The target is a bacterial polymerase beta nucleotidyltransferase domain-containing protein.

Target sequence: MISPDIRKTIMECAREFDVKAVWIFGSSLEDDSVAHDIDLAVEGISPELFFKFYARLFMALPKPVDLVDLSQDLPIASIIRAKGVSIYER

Starting nanobody, numbered sequentially along the chain: QVQLQESGGGVVGPGGSLRLACAFSGRISGIRIAAWFRQTPGEERDFVAAIFVAMNATSYGDFVEGRFTITRDNAKNTVNLQMNFLKPEDTADYYCAAHVRISSSSSEKYWGQGTQVTVSS

The two are predicted to dock like this:
Amino acid sequence: MISPDIRKTIMECAREFDVKAVWIFGSSLEDDSVAHDIDLAVEGISPELFFKFYARLFMALPKPVDLVDLSQDLPIASIIRAKGVSIYER
Amino acid sequence: QVQLQESGGGVVGPGGSLRLACAFSGRISGIRIAAWFRQTPGEERDFVAAIFVAMNATSYGDFVEGRFTITRDNAKNTVNLQMNFLKPEDTADYYCAAHVRISSSSSEKYWGQGTQVTVSS
């Protein structure tokens, strides 16, 4: 699991961009000492704002971020919704 | 392991141009994201530009207003920032940063040392 400070930072960024939801998934659901990446998925963001949000997270977080846009028709979306943990919903 | 080194900073008059380069060295299996940030004394770093390699996408800070262009040069293994129509308010330390794949399950975030850009009136 990611640290409380990292979760708080992600939630603040999500609120700033008024996104619908954010999930953590993949290795980020496991022991934080093993995972080097923060695997996030976002819903309810325009394509233009998606990359600005990604850049904001890149700047604000101490670890590399993988950000997936669930508004796209991606094969992984159903897995993330089923297996991920929601950390922000408006 | 991976090192980022900026170059191309300097002093230029208002309306001038500079081209910054960020050179990657060391063990690189893939660049996922490369970006430029800038910082003035006493301020937090501002986002300037980013290239998201797998998504073939770029993004710019609002203050750029179409004046800067980020590109990737695979042959030289660099990420470049072309800065045109420079203004005194563009004066800052410019940093490149990257989200680099180290192994199949591991990535790291790296920062360069910075290069000073000064736009003097």

Every structure and binding effect here is a computer prediction, and none has been measured.

Step 1 is F52E in the binder's CDR2, which is predicted to weaken binding severely. Phe52 rests against the target's Phe51 and Tyr54, and with glutamate there the model finds no reliable binding arrangement. Trading an aromatic ring for a charge that prefers water probably breaks up this hydrophobic cluster. The starting design remains the incumbent, meaning the best so far.

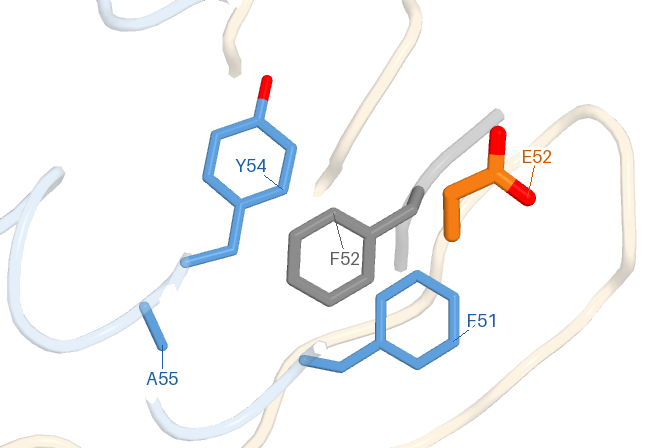
F52E beside target Phe51, Tyr54 and Ala55, with the old side chain gray, the new one orange and target residues blue. Dashes in these pictures mark polar contacts in a single prediction; only those that persist from model to model count as bonds in the text.

In step 2, the S107M variant is predicted to bind about as well as the incumbent. Serine and methionine at this CDR3 position both touch target Pro64, so the longer side chain finds no new partner. Binder Arg32 also loses its salt bridge to target Asp37. The replacement is not kept.

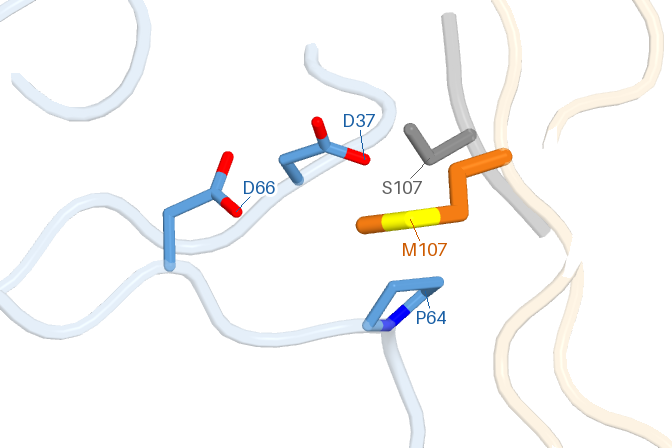
S107M with target Asp37, Pro64 and Asp66.

Step 3 alters the binder by H99S, and its modelled grip tightens. His99 in CDR3 lies against target Phe58, Pro64 and Val65, whereas serine only grazes Phe58 and Pro64. Meanwhile, binder Ser106 gains contact with target His36. Since less contact at position 99 gives a better result, a small residue may let the loop settle more comfortably. H99S joins the incumbent.

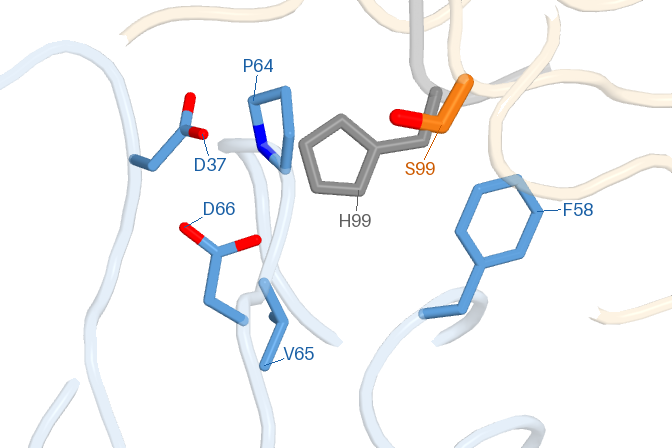
H99S among target Asp37, Phe58, Pro64, Val65 and Asp66.

In step 4, the S107E variant's predicted engagement likely remains steady. Binder Ser107 now has a backbone hydrogen bond with target Asp37 as well as its Pro64 contact. Glutamate keeps the latter but brings a negative charge close to the aspartate. Binder Arg32 trades its Asp37 salt bridge for a hydrogen bond to the target's Val65 backbone, binder Lys109 reaches Pro64, and binder Ser106 leaves target His36. These shifts may offset the repulsion. The incumbent stays.

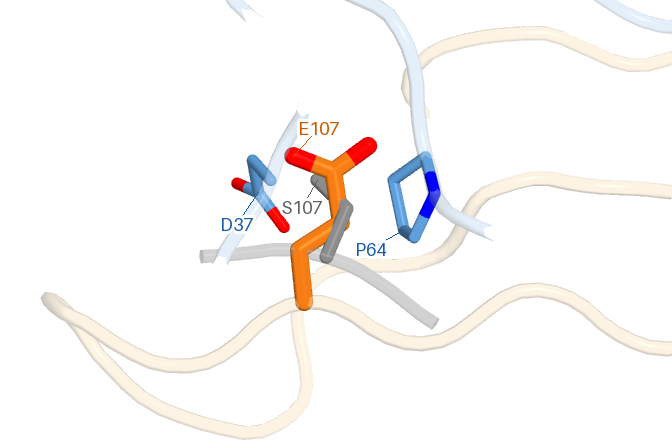
S107E next to target Asp37 and Pro64.

After I33W in step 5, the modelled interface is plausibly far less stable. Ile33 in CDR1 fits against target Tyr54 and Phe58, and the tryptophan variant cannot be placed with confidence. An aromatic patch does not necessarily welcome another ring, and the indole is probably too large for this space. Ile33 stays.

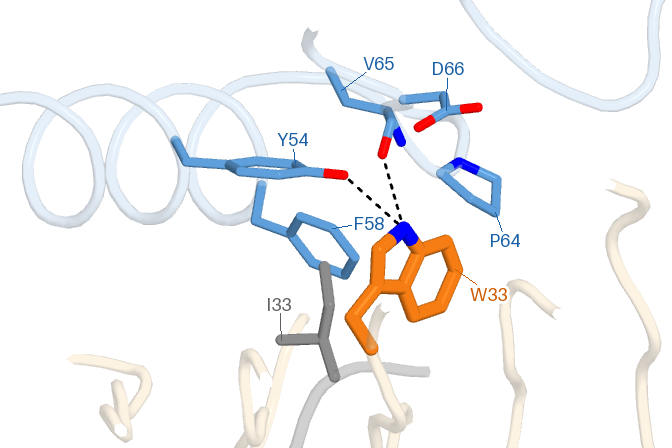
I33W with target Tyr54, Phe58, Pro64, Val65 and Asp66.

Predicted binding after A97K in step 6 is, tentatively, reduced. Binder Ala97 sits against target Phe58. Lysine keeps that contact and adds hydrogen bonds to the backbone of target Phe58 and Met59. However, binder Lys109 loses its own bond to the Phe58 backbone, and binder Ser107 lets go of target Asp37 and Pro64. The new lysine seems to compete with interactions already in place, and it is dropped.

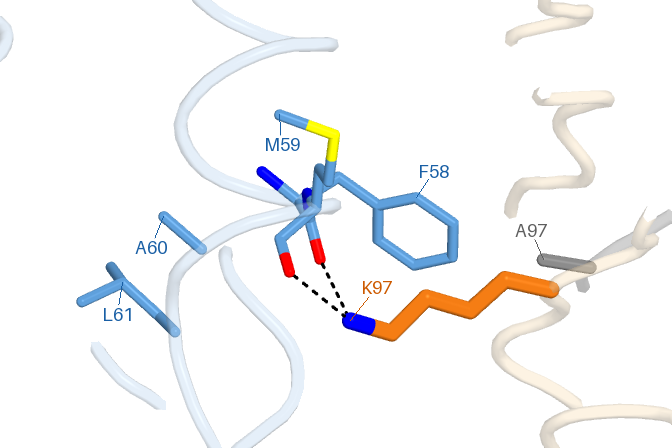
A97K beside target Phe58, Met59, Ala60 and Leu61.

Step 7, A98M in the binder's CDR3, is predicted to strengthen binding. Both alanine and methionine only brush target Phe58. Binder Ser99 now settles against that ring, while binder Ser106 loses target His36. The direct contacts do not explain the gain, though methionine might support the loop's shape. A98M is carried forward with H99S.

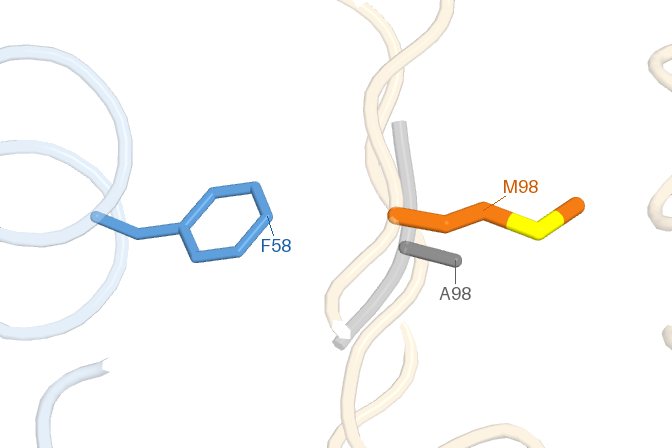
A98M near target Phe58.

In step 8, the variant with R32K, A35H, F52D and S105G is predicted to bind far worse. In the binder, Lys32 keeps arginine's salt bridges to target Asp37 and Asp66, His35 adds target Ala55 to its Phe58 contact, and Gly105 gives up a faint touch on target His36. Asp52 still meets target Phe51 but loses Tyr54 and Ala55.

Although some contacts form elsewhere, binder Ile33 and Ser99 come off target Phe58, and binder Met55 comes off Tyr54. Given step 1, F52D is the natural suspect, but this combination cannot isolate it. None of the four is kept.

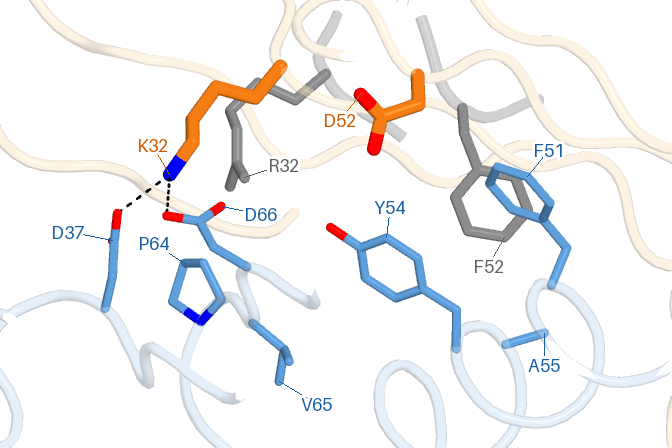
R32K and F52D with target Asp37, Phe51, Tyr54, Ala55 and Asp66.

Step 9 alters the binder by M55Q, S104P, S105T and S107K, and its computed grip tightens. Where Ser107 touches only target Pro64, Lys107 also lies along target Asp37 and forms salt bridges with Asp37 and Asp66. Binder Gln55 keeps target Phe51 but gives up methionine's contacts with Phe50 and Tyr54. Binder Pro104 and Thr105 make no lasting contact with the target. A positive charge beside the acidic pair is an appealing explanation, but the gain belongs to the group, and all four enter the incumbent.

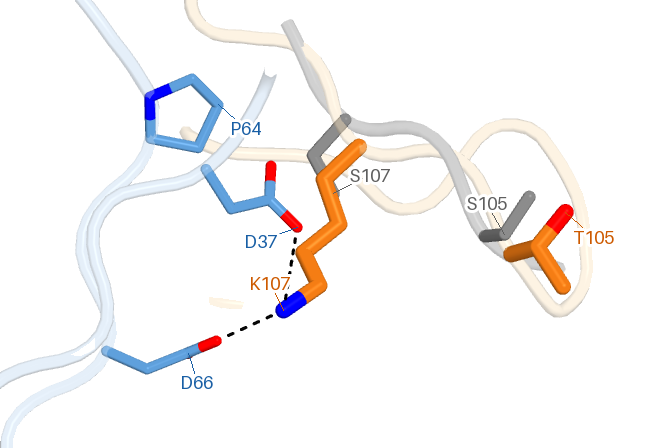
S107K and S105T with target Asp37, Pro64 and Asp66.

In step 10, the S99R variant's predicted engagement likely fades sharply. Unlike the lightly touching serine, arginine presses on target Phe58 and Pro64, bridges to Asp37 and Asp66, and hydrogen bonds to the Val65 backbone. That looks attractive, but binder Lys107 loses its packing against Asp37 and Pro64. Arginine probably crowds a site that lysine already serves, in line with the earlier benefit of shrinking position 99. Serine stays.

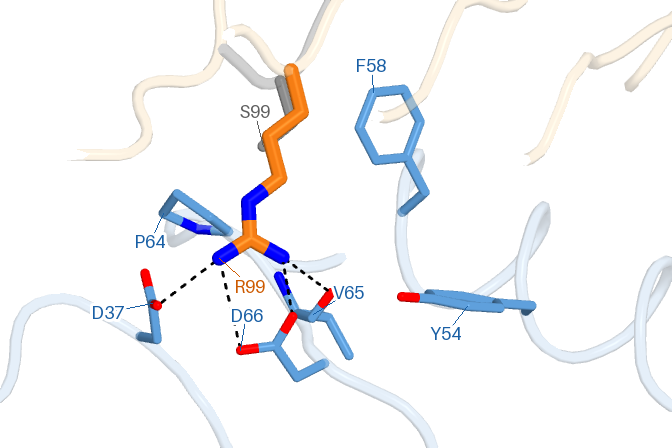
S99R among target Asp37, Phe58, Pro64, Val65 and Asp66.

After S59W in step 11, the computed interface is plausibly less stable. Binder Ser59 scarcely reaches target Phe51 and Lys52, while tryptophan leans on both. Farther away, binder Arg32 loses its salt bridge to target Asp66, and binder Trp111 loses target Met59. The added bulk may shift how the whole nanobody sits, and the replacement is discarded.

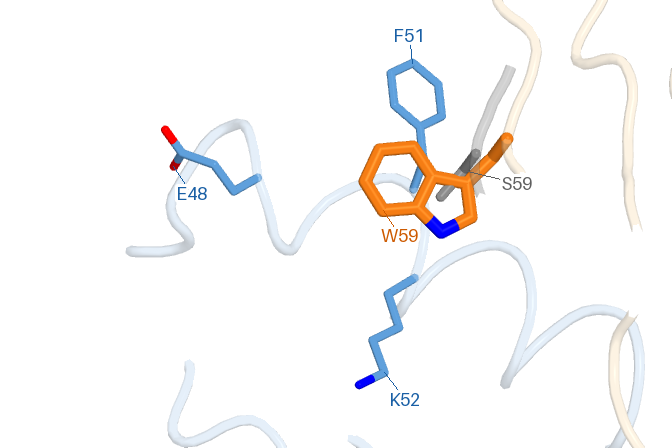
S59W beside target Glu48, Phe51 and Lys52.

Modelled binding after K109R in step 12 is, tentatively, reduced. Lys109 in CDR3 hydrogen bonds to the backbone of target Phe58 and Leu61 while lying against Phe58 and Pro64. Arginine retains all of this except the Pro64 contact. The charge is the same, so lysine's slimmer shape seems to matter. The incumbent is unchanged.

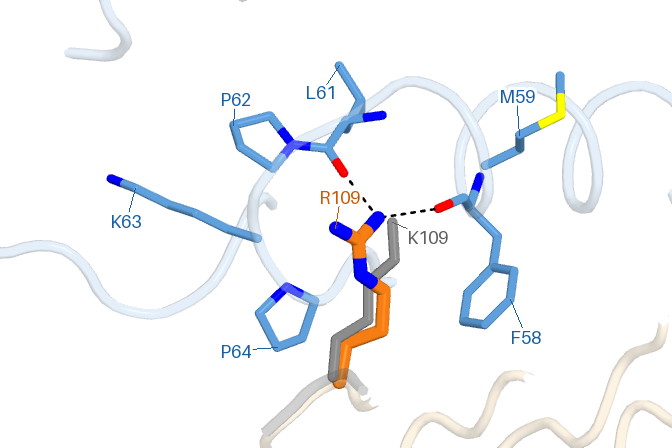
K109R with target Phe58, Met59, Leu61 and Pro64.

Step 13, K109T at the same binder position, is predicted to weaken binding drastically. No dependable complex emerges. Threonine is presumably too short to reach the target's Phe58 and Leu61 backbone, and it lacks the long carbon chain that lysine lays against Phe58 and Pro64. Lys109 is retained.

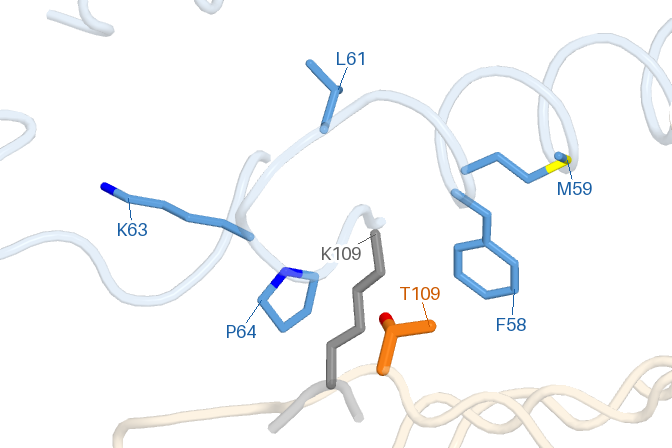
K109T with target Phe58, Leu61, Lys63 and Pro64.

In step 14, the F52M variant is expected to bind much worse. Binder Phe52 contacts target Phe51, Tyr54 and Ala55, and methionine loses only Ala55. That modest change hardly accounts for so large a drop. Together with the acidic replacements, it suggests that this position needs a flat, rigid ring as well as hydrophobicity. Phe52 stays.

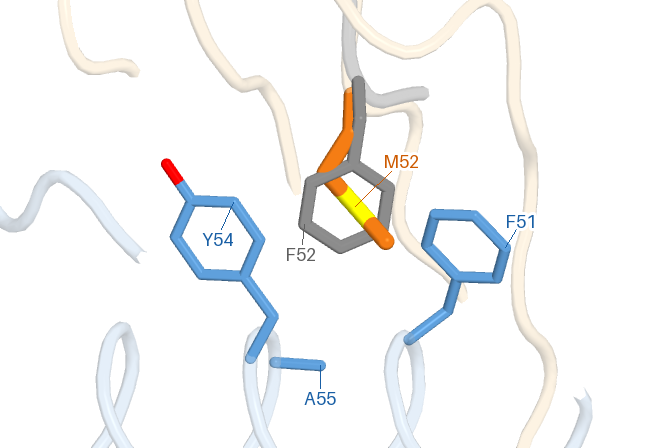
F52M against target Phe51, Tyr54 and Ala55.

Step 15 alters the binder by F52V, A57M, A97I and K109M, and its predicted grip loosens greatly. The model cannot settle on a placement, so there are no new contacts to read. The set removes the binder's Phe52 ring and Lys109 amine, and enlarges the alanines facing target Phe51 and Phe58. Positions 52 and 109 are each sensitive alone, but the blame cannot be divided here. The set is rejected.

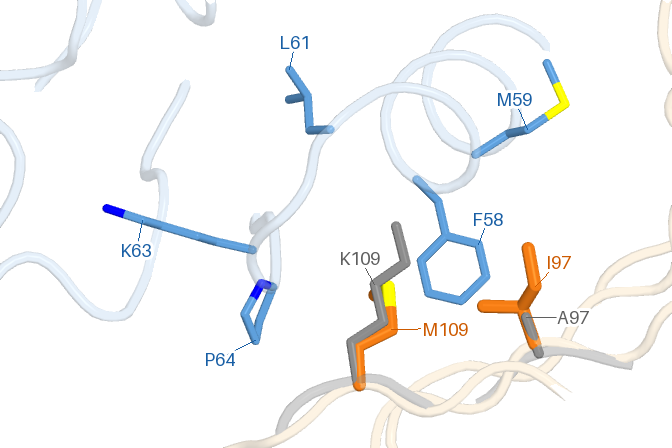
K109M and A97I, with the variant laid onto the earlier design's pose, near target Phe58, Met59, Leu61 and Pro64.

In step 16, the A57L variant's modelled engagement likely fades. Ala57 in CDR2 touches target Phe51, and so does leucine, leaving the contacts with no explanation to offer. There may simply be little room beside that ring. Alanine is kept.

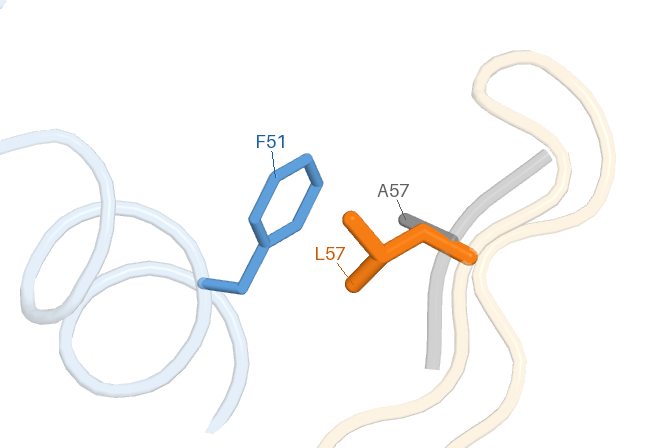
A57L beside target Phe51.

After Q55R, A57W, A97R and K109V in step 17, the predicted interface is plausibly much less stable. Binder Arg55 loses glutamine's contact with target Phe51, binder Trp57 stays on that ring, and binder Phe52 slips off target Ala55. Binder Val109 touches target Lys63 and Pro64 but cannot make lysine's hydrogen bonds. Binder Arg97 bonds instead to the backbone of target Phe58, Met59 and Leu61. Supplying those bonds from another position apparently does not rescue this combination, and the incumbent holds.

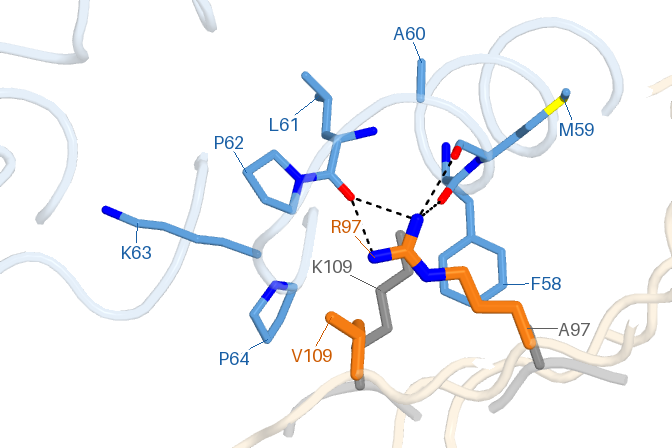
K109V and A97R with target Phe58, Met59, Leu61, Lys63 and Pro64.

Computed binding after R32L, Q55D, K107L and K109M in step 18 is, tentatively, much reduced. The variant has no convincing bound arrangement. In the incumbent, Arg32 pairs with target Asp66, Lys107 with Asp37 and Asp66, and Lys109 with the target backbone. Stripping these charges while putting an acid beside target Phe51 probably undoes much of the polar fit, though no single replacement can be blamed. All are dropped.

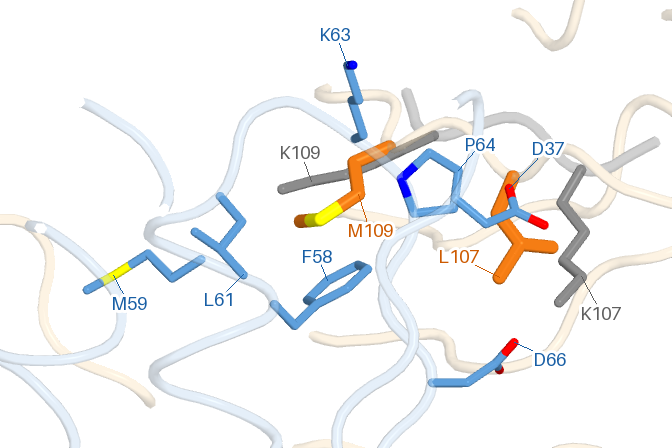
K107L and K109M, with the variant superimposed on the earlier design's pose, near target Asp37, Phe58, Leu61, Pro64 and Asp66.

Step 19, which puts Q55M, M98A, T105S and K107S in the binder, is predicted to weaken binding. All four restore starting residues. Binder Met55 regains target Phe50 and Tyr54, while binder Ala98 and Ser105 only skim target Phe58 and Asp37, respectively. Binder Ser107 keeps target Pro64 and has a backbone hydrogen bond with Asp37, but lysine's salt bridges are gone, even as binder Arg32 recovers its own to Asp37. Losing Lys107 may matter, as may losing Met98, which helps by itself in step 7. The reversions are not kept.

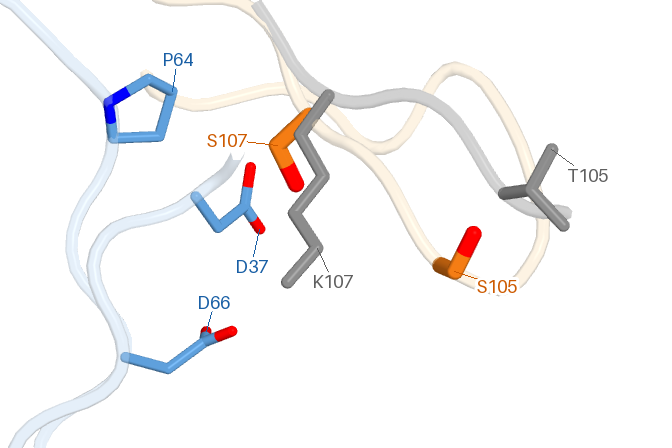
K107S and T105S with target Asp37, Pro64 and Asp66.

The best design overall is the incumbent from step 9. It carries M55Q, A98M, H99S, S104P, S105T and S107K, has a confidently modelled interface, and is predicted to bind far better than the start.

Final sequence: QVQLQESGGGVVGPGGSLRLACAFSGRISGIRIAAWFRQTPGEERDFVAAIFVAQNATSYGDFVEGRFTITRDNAKNTVNLQMNFLKPEDTADYYCAMSVRISPTSKEKYWGQGTQVTVSS

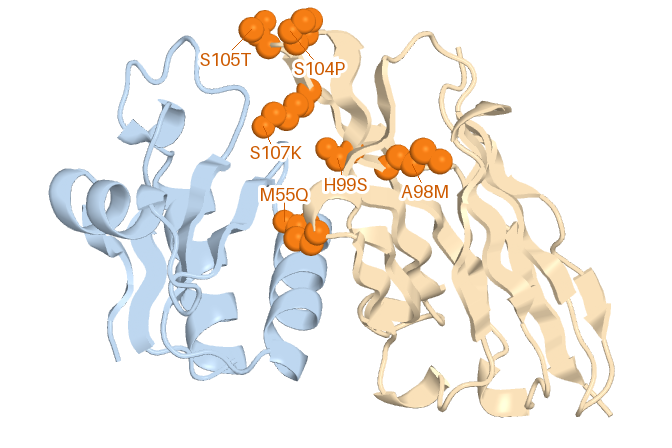
The whole final complex, with the target pale blue, the binder pale orange and side chains that differ from the start as orange spheres.

Against this target, the predictions favor a close hydrophobic fit along the helix bearing Phe51, Tyr54, Ala55, Phe58 and Met59. On the binder, that means phenylalanine at 52, isoleucine at 33 and small side chains at 57, 59, 97 and 99, with Met98 apparently helping indirectly. The binder's framework residues Phe37, Phe47 and Trp111 also cover this helix, and its Asp62 pairs with target Lys52, though none of these is tested by replacement.

They also favor well-placed positive charges. Binder Lys109 bonds to the target backbone at Phe58 and Leu61, where even arginine does less well. Binder Arg32 and Lys107 face the target's acidic Asp37 and Asp66 patch, although the evidence for them comes from combined changes. What the predictions argue against is replacing binder Phe52 or Lys109, enlarging the small residues that face the helix, and adding long cations at 97 or 99, where new bonds come at the expense of a neighbor's contacts.